The target is an FtsK gamma domain-containing protein from the Parcubacteria group, and the sequence used may be a single domain of it. Its binding site is largely helical, with adjoining loops.

Target sequence: MDDISQILKKAQPKKETNKKIHSELHYWTDIISSAFGEKKKFGMYLGIIKRIGITRARQIFAEIQDSGCESPGKLFVWKSKQTNFKAK

Starting antibody Fv: VH: EVQLVESGAEVKKPGSSVKVSCMASGGTFRSGAISWVRQAPGQGLEWMGGIVRYRGITNYAQKFQGRVTITADASTSTVYMELSSLRSEDTAVYYCARLGVRLGGSPYGLQLDVWGQGTTVTVSS VL: QSALTQPASLSGSPGQSITISCSGSSSDVGYVLYISWYQQHPGKAPKLIIYDNSNRPSGVSDRLSGSKSGTTASLTISGLQAEDEADYYCSSLLRGFAQVFGGGTKLTVL

Predicted starting complex, target first:
């Protein structure tokens, strides 16, 4: 686990809006992959979250966290593949 | 309603250890993270560390690294925080808090939405 | 030093509006993406009053509102009442579930 002091010093504001949106994707990817104990799969989670969007990823994450399920990563991947109307 | 109930106040000597418990009661224990936050008299809130219930993954603030250990027992819905090598400046109220929120219409949040009542730990010779 | 800076104290009269600022350090704070606010009355545990920059949990008065512009978040309390006298903390969650708290603001209602 990274030291909070080092995270704070390294995680400085970088650039404008486009870098901020990219930072949000990485933020949620870190949060979700860490919560499921699957940080080594960061790239997989990043790809999923980029495809389904942060709003849907947060919703799926909340559903799984409330469920107490034993395999949250597998359930996240499964829920991410369910057909949705992503336009909204 | 989910509540977090902490163990009772402790008076400790310098150099000893304290172990505070935090039990979820009044509802379903949720999968998620529990944080420990302390507050010395007249001071602000200071994050000590946290544990993600799933797989017991911990993260500790640098200041407490090597002195704090956070563990969980899912069968009793209880999280423990142990602070060793106590000093007088460790005198504080120790809170546990749940990281997460279940509010109607809100996306899953990452905020401390449920707090224990606090455990006063006094370190004196 | 706290990565989130708040004024140490503020005061206001009943009926007024007051705003508490919470600023991230430009050199040391990278992620001021989602700010929460906590209210703490003396002898009590903190209570979540704002999350996700501007959302109120159920049961929190609509006199309390949150906003964020750049790296500065603001908590505004309108129609100030005696019960608003408390300590207020902003907070951000970093990677690894690390919490950062502002230094706190003591609000006095005169």
């Amino acid at each position: 686990m990274d030291d909070i002091s080092q995270i704070l010093k390294k995680a400085q504001p970088k650039k404008e809006t486009n870098k901020k949106i990219h930072s949000e994707l990485h933020y949620w990817t870190d949060i979700i992959s860490s919560a499921f104990g699957e940080k080594k799969k960061f790239g997989m989670y990043l790809g999923i979250i980029k495809r389904i969007g942060i709003t849907r990823a947060r919703q799926i994450f909340a559903e799984i966290q409330d469920s107490g399920c034993e395999s949250p990563g597998k359930l996240f991947v499964w829920k991410s593949k369910q057909t949705n109307f992503k336009a909204k | 309603e989910v509540q977090l109930v902490e163990s009772g106040a402790e008076v400790k000597k310098p150099g000893s250890s304290v172990k505070v418990s935090c039990m979820a009661s009044g509802g379903t224990f949720r999968s998620g993270a529990i944080s420990w936050v302390r507050q010395a008299p007249g001071q602000g809130l200071e994050w000590m560390g946290g544990i993600v219930r799933y797989r017991g993954i911990t993260n500790y603030a640098q200041k407490f690294q090597g002195r704090v250990t956070i563990t969980a027992d899912a069968s009793t819905s209880t999280v423990y925080m142990e602070l060793s090598s106590l000093r007088s400046e460790d005198t504080a109220v120790y809170y546990c808090a749940r990281l997460g929120v279940r509010l109607g219409g809100s996306p899953y949040g990452l905020q401390l939405d449920v707090w224990g009542q606090g455990t006063t730990v006094t370190v004196s010779s | 030093q706290s990565a989130l800076t708040q004024p140490a104290s503020l005061s206001g009269s009943p009926g007024q509006s007051i705003t508490i600022s919470c600023s991230g350090s430009s050199s040391d704070v990278g992620y001021v993406l989602y700010i929460s606010w906590y209210q703490q009355h003396p002898g009590k545990a903190p209570k979540l009053i704002i999350y996700d920059n501007s959302n109120r949990p159920s049961g929190v008065s609509d006199r309390l509102s949150g906003s964020k512009s750049g790296t500065t978040a603001s908590l505004t309390i309108s129609g100030l009442q005696a019960e608003d006298e408390a300590d207020y903390y902003c907070s951000s969650l970093l990677r690894g579930f690390a919490q950062v708290f502002g230094g706190g603001t003591k609000l006095t209602v005169l």

H: and L: mark the binder's heavy and light chains, each numbered sequentially; target residues have no prefix. All structures and binding changes are computed predictions, not measurements. Each trial modifies the parent sequence, the best design so far.

## Trial 1

With H:R55E and L:L33D, predicted association with the target deteriorates sharply. In the parent, H:R55 grazes F36, G37 and E38, and L:L33 rests against Y27. The variant cannot be placed reliably, so repulsion from E38 and loss of a nonpolar partner for Y27 are only possible explanations.

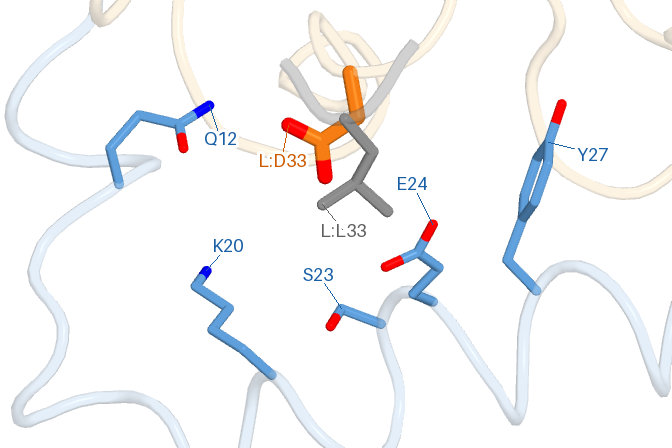
L:L33D is shown near S23, E24 and Y27, with the old side chain gray, the new one orange and target residues blue. These views use one predicted model apiece and draw its polar contacts as dashes; a bond that most other predictions lack is treated as absent in the text.

## Trial 2

H:R102Y with H:S106P is a predicted gain for binding, and both are carried forward. H:102 trades a faint contact with D66 for one with A62, while H:106 has no stable contact either way. The binder repositions: H:Y54 moves its hydrogen bond from the E70 backbone to that of C69, and the H:P107 backbone bonds to R58. Proline may stiffen CDR-H3, but neither substitution is tested alone.

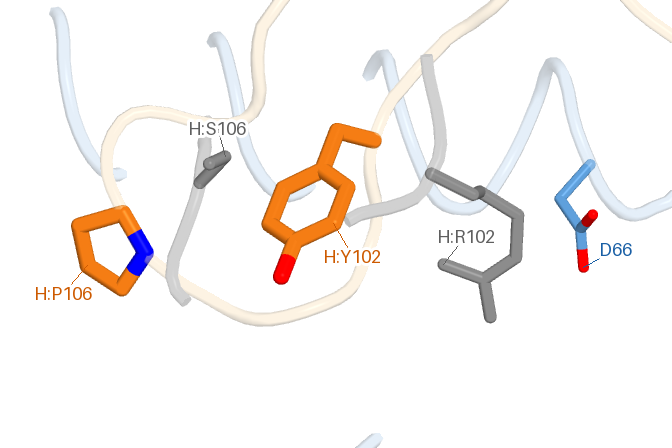
H:R102Y and H:S106P are shown with D66.

## Trial 3

Computationally, the binder carrying L:L93F and L:F97L binds more favorably than the parent sequence and replaces it. In CDR-L3, L:F93 keeps the backbone hydrogen bond to Y27 but leaves I31, while L:L97 still covers I31, S34 and A35. H:L110 gains contact with I31 and L:Y34 bonds to E24, although H:P107 loses its bond. Redistributed bulk may help neighboring residues settle.

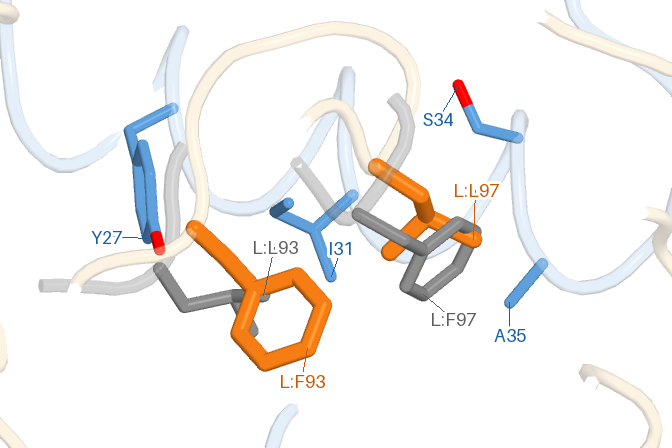
L:L93F and L:F97L appear with Y27, I31, S34 and A35.

## Trial 4

For H:V101R, L:Y34N and L:L94F, predicted binding is down. H:R101 keeps Q65 but loses valine's contacts with F61 and A62. L:N34 still touches W28, but gives up Y27 and the hydrogen bonds to E24 and W28. L:94 remains peripheral. Both polar replacements plausibly cover the nonpolar surface less well.

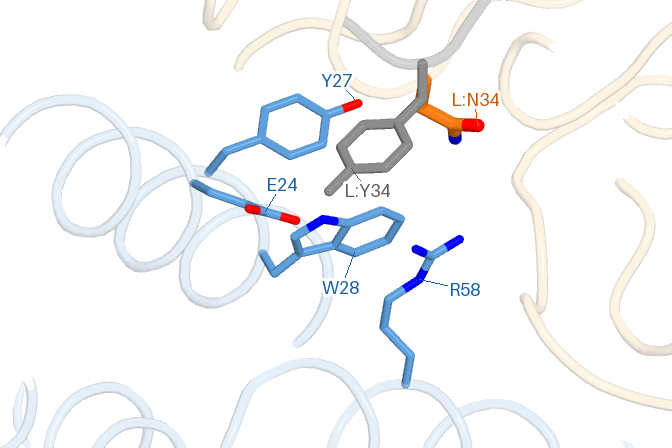
L:Y34N is shown with E24, Y27 and W28.

## Trial 5

H:Y102R and H:Y108F leave modelled binding neither stronger nor weaker, so the parent stays. H:R102 lies against D66 instead of grazing A62. H:F108 loses packing against R58 but retains its backbone bond there and its contacts with Q59 and A62, suggesting that the hydroxyl is dispensable.

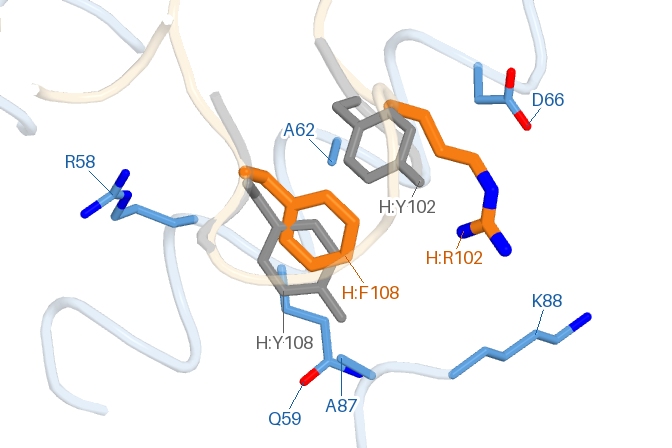
H:Y102R and H:Y108F appear with R58, Q59, A62 and D66.

## Trial 6

H:S31T and H:V52N are expected to make little difference to binding and are not retained. The H:31 backbone bond to Q65 and the H:52 contact with A35 disappear. H:Y54 exchanges F36 and P72 for G68, and L:Y34 loses its E24 bond. These losses do not explain the steady outcome.

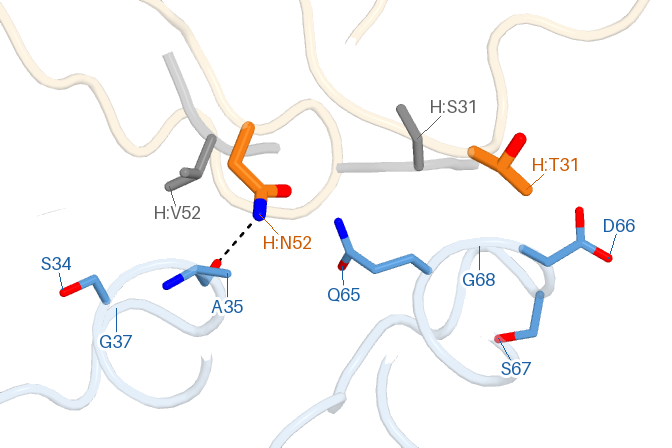
H:S31T and H:V52N are shown with A35, Q65 and D66.

## Trial 7

With H:G32F, H:Y108F and L:G96I, predicted association improves, and all three join the parent sequence. Where glycine only brushed Q65, H:F32 in CDR-H1 reaches A35, F36, F61, I64 and Q65. H:F108 preserves tyrosine's contacts, and L:I96 trades a backbone bond to D30 for packing against S34 and A35. In the shifted complex, H:R55 meets G37, and L:R95 forms a salt bridge with D30 while approaching the like-charged K39. Filling the hydrophobic patch is a plausible source of the gain, though it is not isolated.

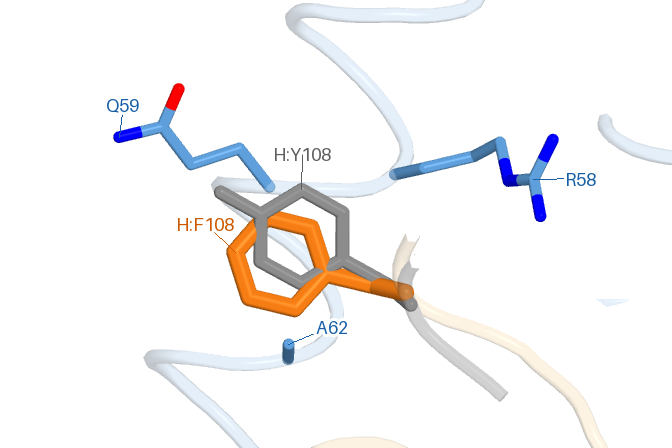
H:Y108F appears with R58, Q59 and A62.

## Trial 8

H:F32P with L:L94A is a predicted loss for binding. The binder moves, and H:P32 retains only Q65, while L:94 skims Y27 before and after. Proline probably cannot span the hydrophobic patch and may also distort the loop.

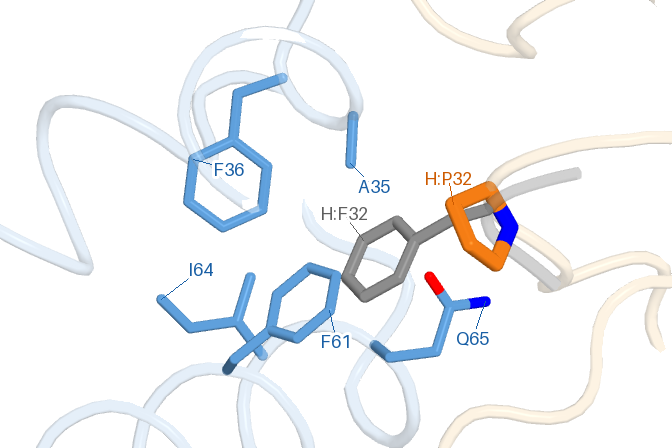
H:F32P is shown with A35, F36, F61, I64 and Q65.

## Trial 9

Computationally, the binder carrying L:Y34I and L:D52I binds far less favorably than the parent sequence. No reliable arrangement emerges for the variant. Isoleucine side chains can reproduce neither the hydrogen bonds from L:Y34 to E24 and W28 nor the salt bridge from L:D52 in CDR-L2 to R58, which may account for the decline.

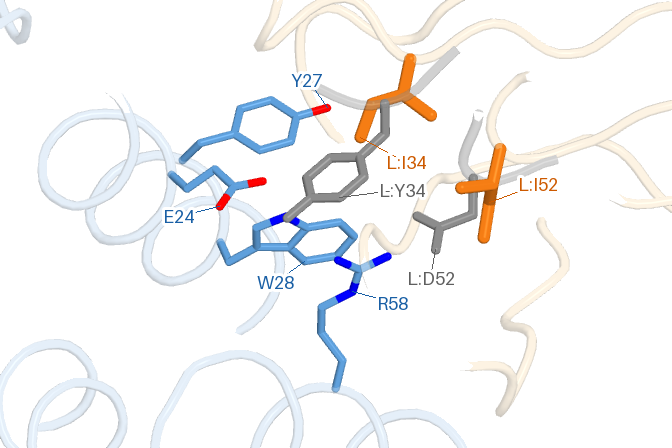
L:Y34I and L:D52I appear with E24, Y27, W28 and R58.

## Trial 10

H:F32L, H:V52F and H:Y102K render predicted binding much weaker. H:L32 disengages from the hydrophobic patch, H:K102 leaves A62, and H:Y54 loses F36 and its C69 bond. H:F52 still touches A35, where its greater bulk may hold neighboring residues away from the target.

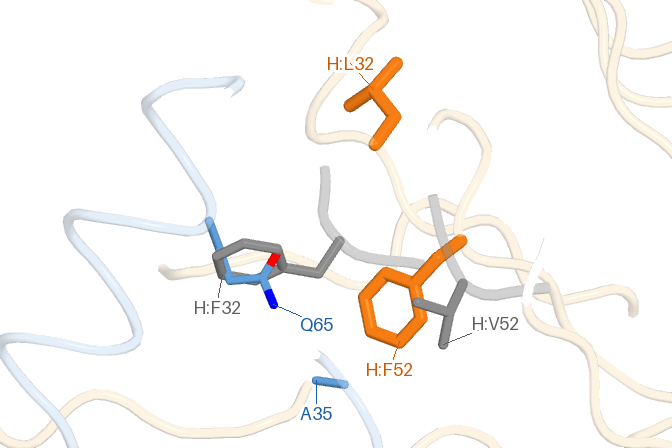
H:F32L and H:V52F are shown with A35 and Q65, the old binder superimposed on the new pose.

## Trial 11

For H:G100A and L:I96G, predicted binding is flat, and the parent stands. H:100 remains at the margin of Q65. L:G96 gives up S34 and A35 but recovers its backbone bond to D30, so the two ways of engaging this helix may be roughly equivalent.

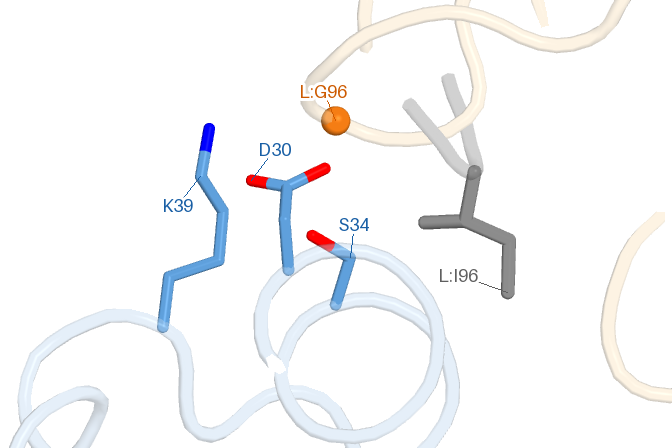
L:I96G appears with D30, S34 and K39, the old binder superimposed on the new pose.

## Trial 12

H:Y54I and L:I96N are expected to leave binding much the same and are not adopted. H:I54 maintains contact with F36 and P72 without the C69 bond. L:N96 replaces nonpolar contacts with hydrogen bonds to D30 and K39, while L:L97 picks up I31 and S34 and L:R95 loses its salt bridge. Gains and losses appear to balance.

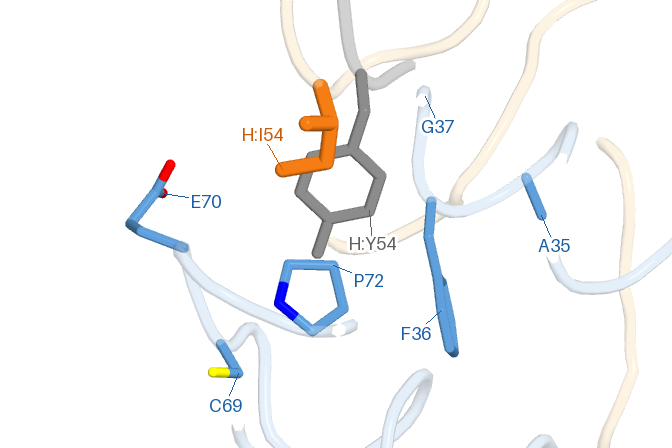
H:Y54I is shown with F36, C69 and P72.

## Trial 13

With H:L110V, L:Y34W and L:D52P, modelled association deteriorates greatly. The binder shifts, and the shorter H:V110 reaches W28 but no longer I31. L:W34 keeps tyrosine's packing partners without its hydrogen bonds, and L:P52 forfeits the R58 salt bridge. Together with trial 9, this suggests that nonpolar contact cannot replace these polar interactions.

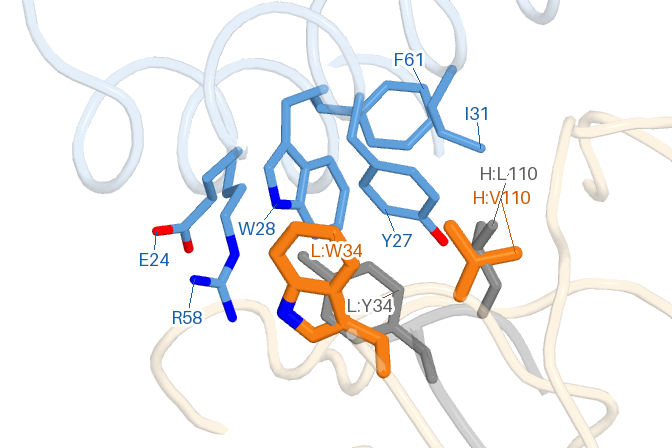
L:Y34W and H:L110V appear with E24, Y27, W28 and I31.

## Trial 14

H:R55T with L:L94F is a computed loss for binding. H:T55 only brushes G37, where arginine sat closely, and L:94 stays marginal to Y27. As the binder repositions, H:F32 loses F36 and I64, and H:V52 loses A35, so the cost may be largely indirect.

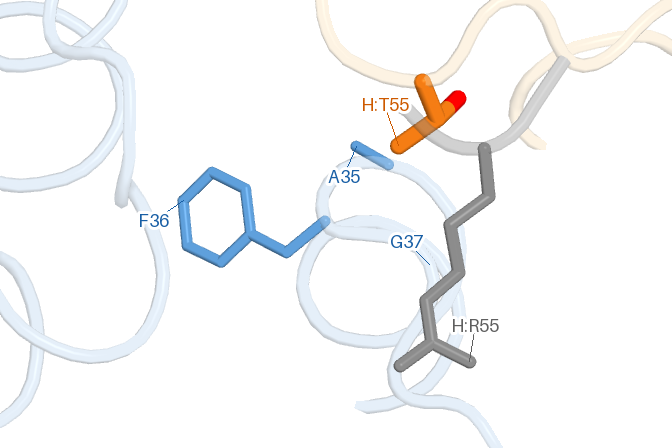
H:R55T is shown with A35, F36 and G37.

## Trial 15

Computationally, the binder carrying H:R30S and H:F32L binds comparably to the parent sequence, which is kept. H:S30 releases D66, and H:L32 holds only F61 and Q65. New hydrogen bonds from H:R55 to G37 and H:V101 to Q65 may compensate in the adjusted complex. H:F32L alone is therefore unlikely to explain trial 10.

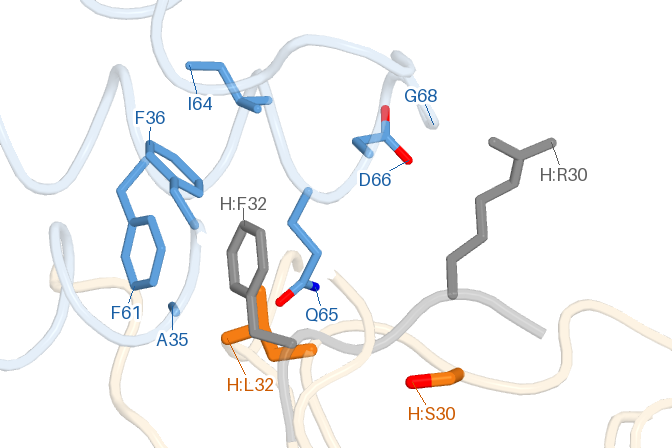
H:R30S and H:F32L appear with F36, F61, Q65 and D66.

## Trial 16

H:P107L and H:F108M make predicted binding neither tighter nor looser and are not retained. H:107 loses only a slight contact with R58. H:M108 reproduces the backbone bond to R58 and the packing along R58, Q59 and A62, suggesting that a ring is unnecessary here.

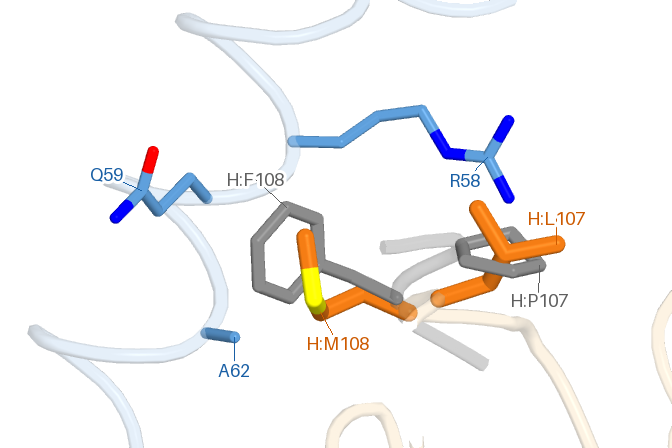
H:P107L and H:F108M are shown with R58, Q59 and A62.

## Trial 17

H:Y54W, L:L33Y and L:R95K are expected to have little effect on binding, leaving the parent in place. H:W54 adds I64 to tyrosine's contacts, and L:Y33 extends beyond Y27 to S23, E24 and the K20 backbone. However, the binder shifts, L:K95 loses the D30 salt bridge and H:R30 loses its D66 bond, possibly offsetting the added surface.

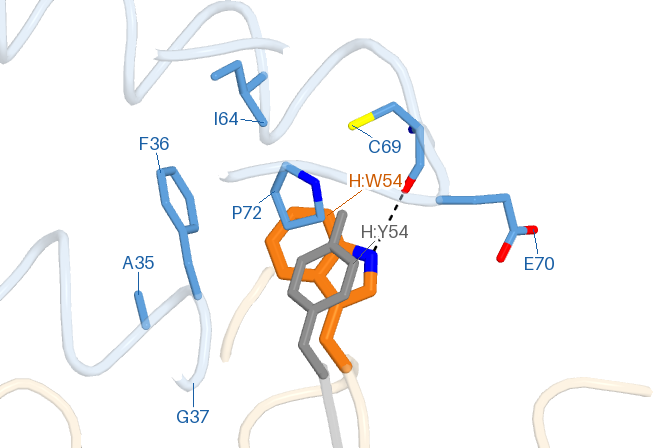
H:Y54W appears with F36, I64, C69 and P72.

## Final design

The best design comes from trial 7 and is predicted to bind far better than the start. It carries H:G32F, H:R102Y, H:S106P, H:Y108F, L:L93F, L:G96I and L:F97L.

Final sequence: VH: EVQLVESGAEVKKPGSSVKVSCMASGGTFRSFAISWVRQAPGQGLEWMGGIVRYRGITNYAQKFQGRVTITADASTSTVYMELSSLRSEDTAVYYCARLGVYLGGPPFGLQLDVWGQGTTVTVSS VL: QSALTQPASLSGSPGQSITISCSGSSSDVGYVLYISWYQQHPGKAPKLIIYDNSNRPSGVSDRLSGSKSGTTASLTISGLQAEDEADYYCSSFLRILAQVFGGGTKLTVL

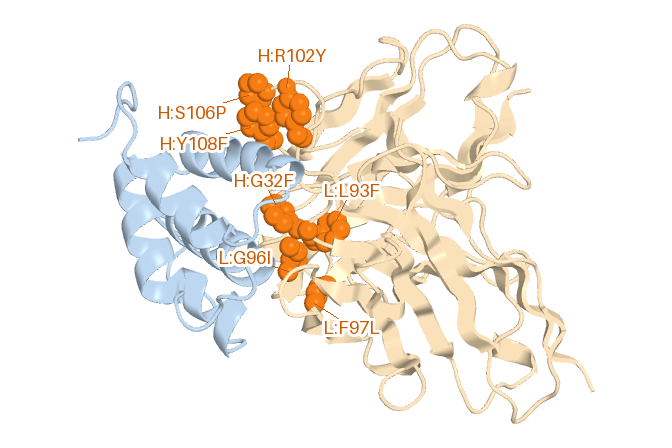
The final complex shows the target in pale blue, the binder in pale orange and the substituted side chains as orange spheres.

## What the predictions favor

The predictions favor hydrophobic coverage supported by specific polar contacts. Phenylalanine at H:32 spans the patch around F36, F61 and I64, with leucine tolerated in one setting. H:V101 covers F61 and A62, and H:L110 covers W28 and I31. H:54 and H:108 accept several large, mostly nonpolar side chains. On the light chain, the favored residues are tyrosine at L:34, bonding to E24 and W28, and aspartate at L:52, pairing with R58. L:96 is permissive.

Because substitutions are tested in groups, the cautions apply to combinations. The predictions disfavor replacing L:Y34 and L:D52 together or placing acids at both H:55 and L:33. They also disfavor the variants containing proline at H:32, phenylalanine at H:52, threonine at H:55 or arginine at H:101.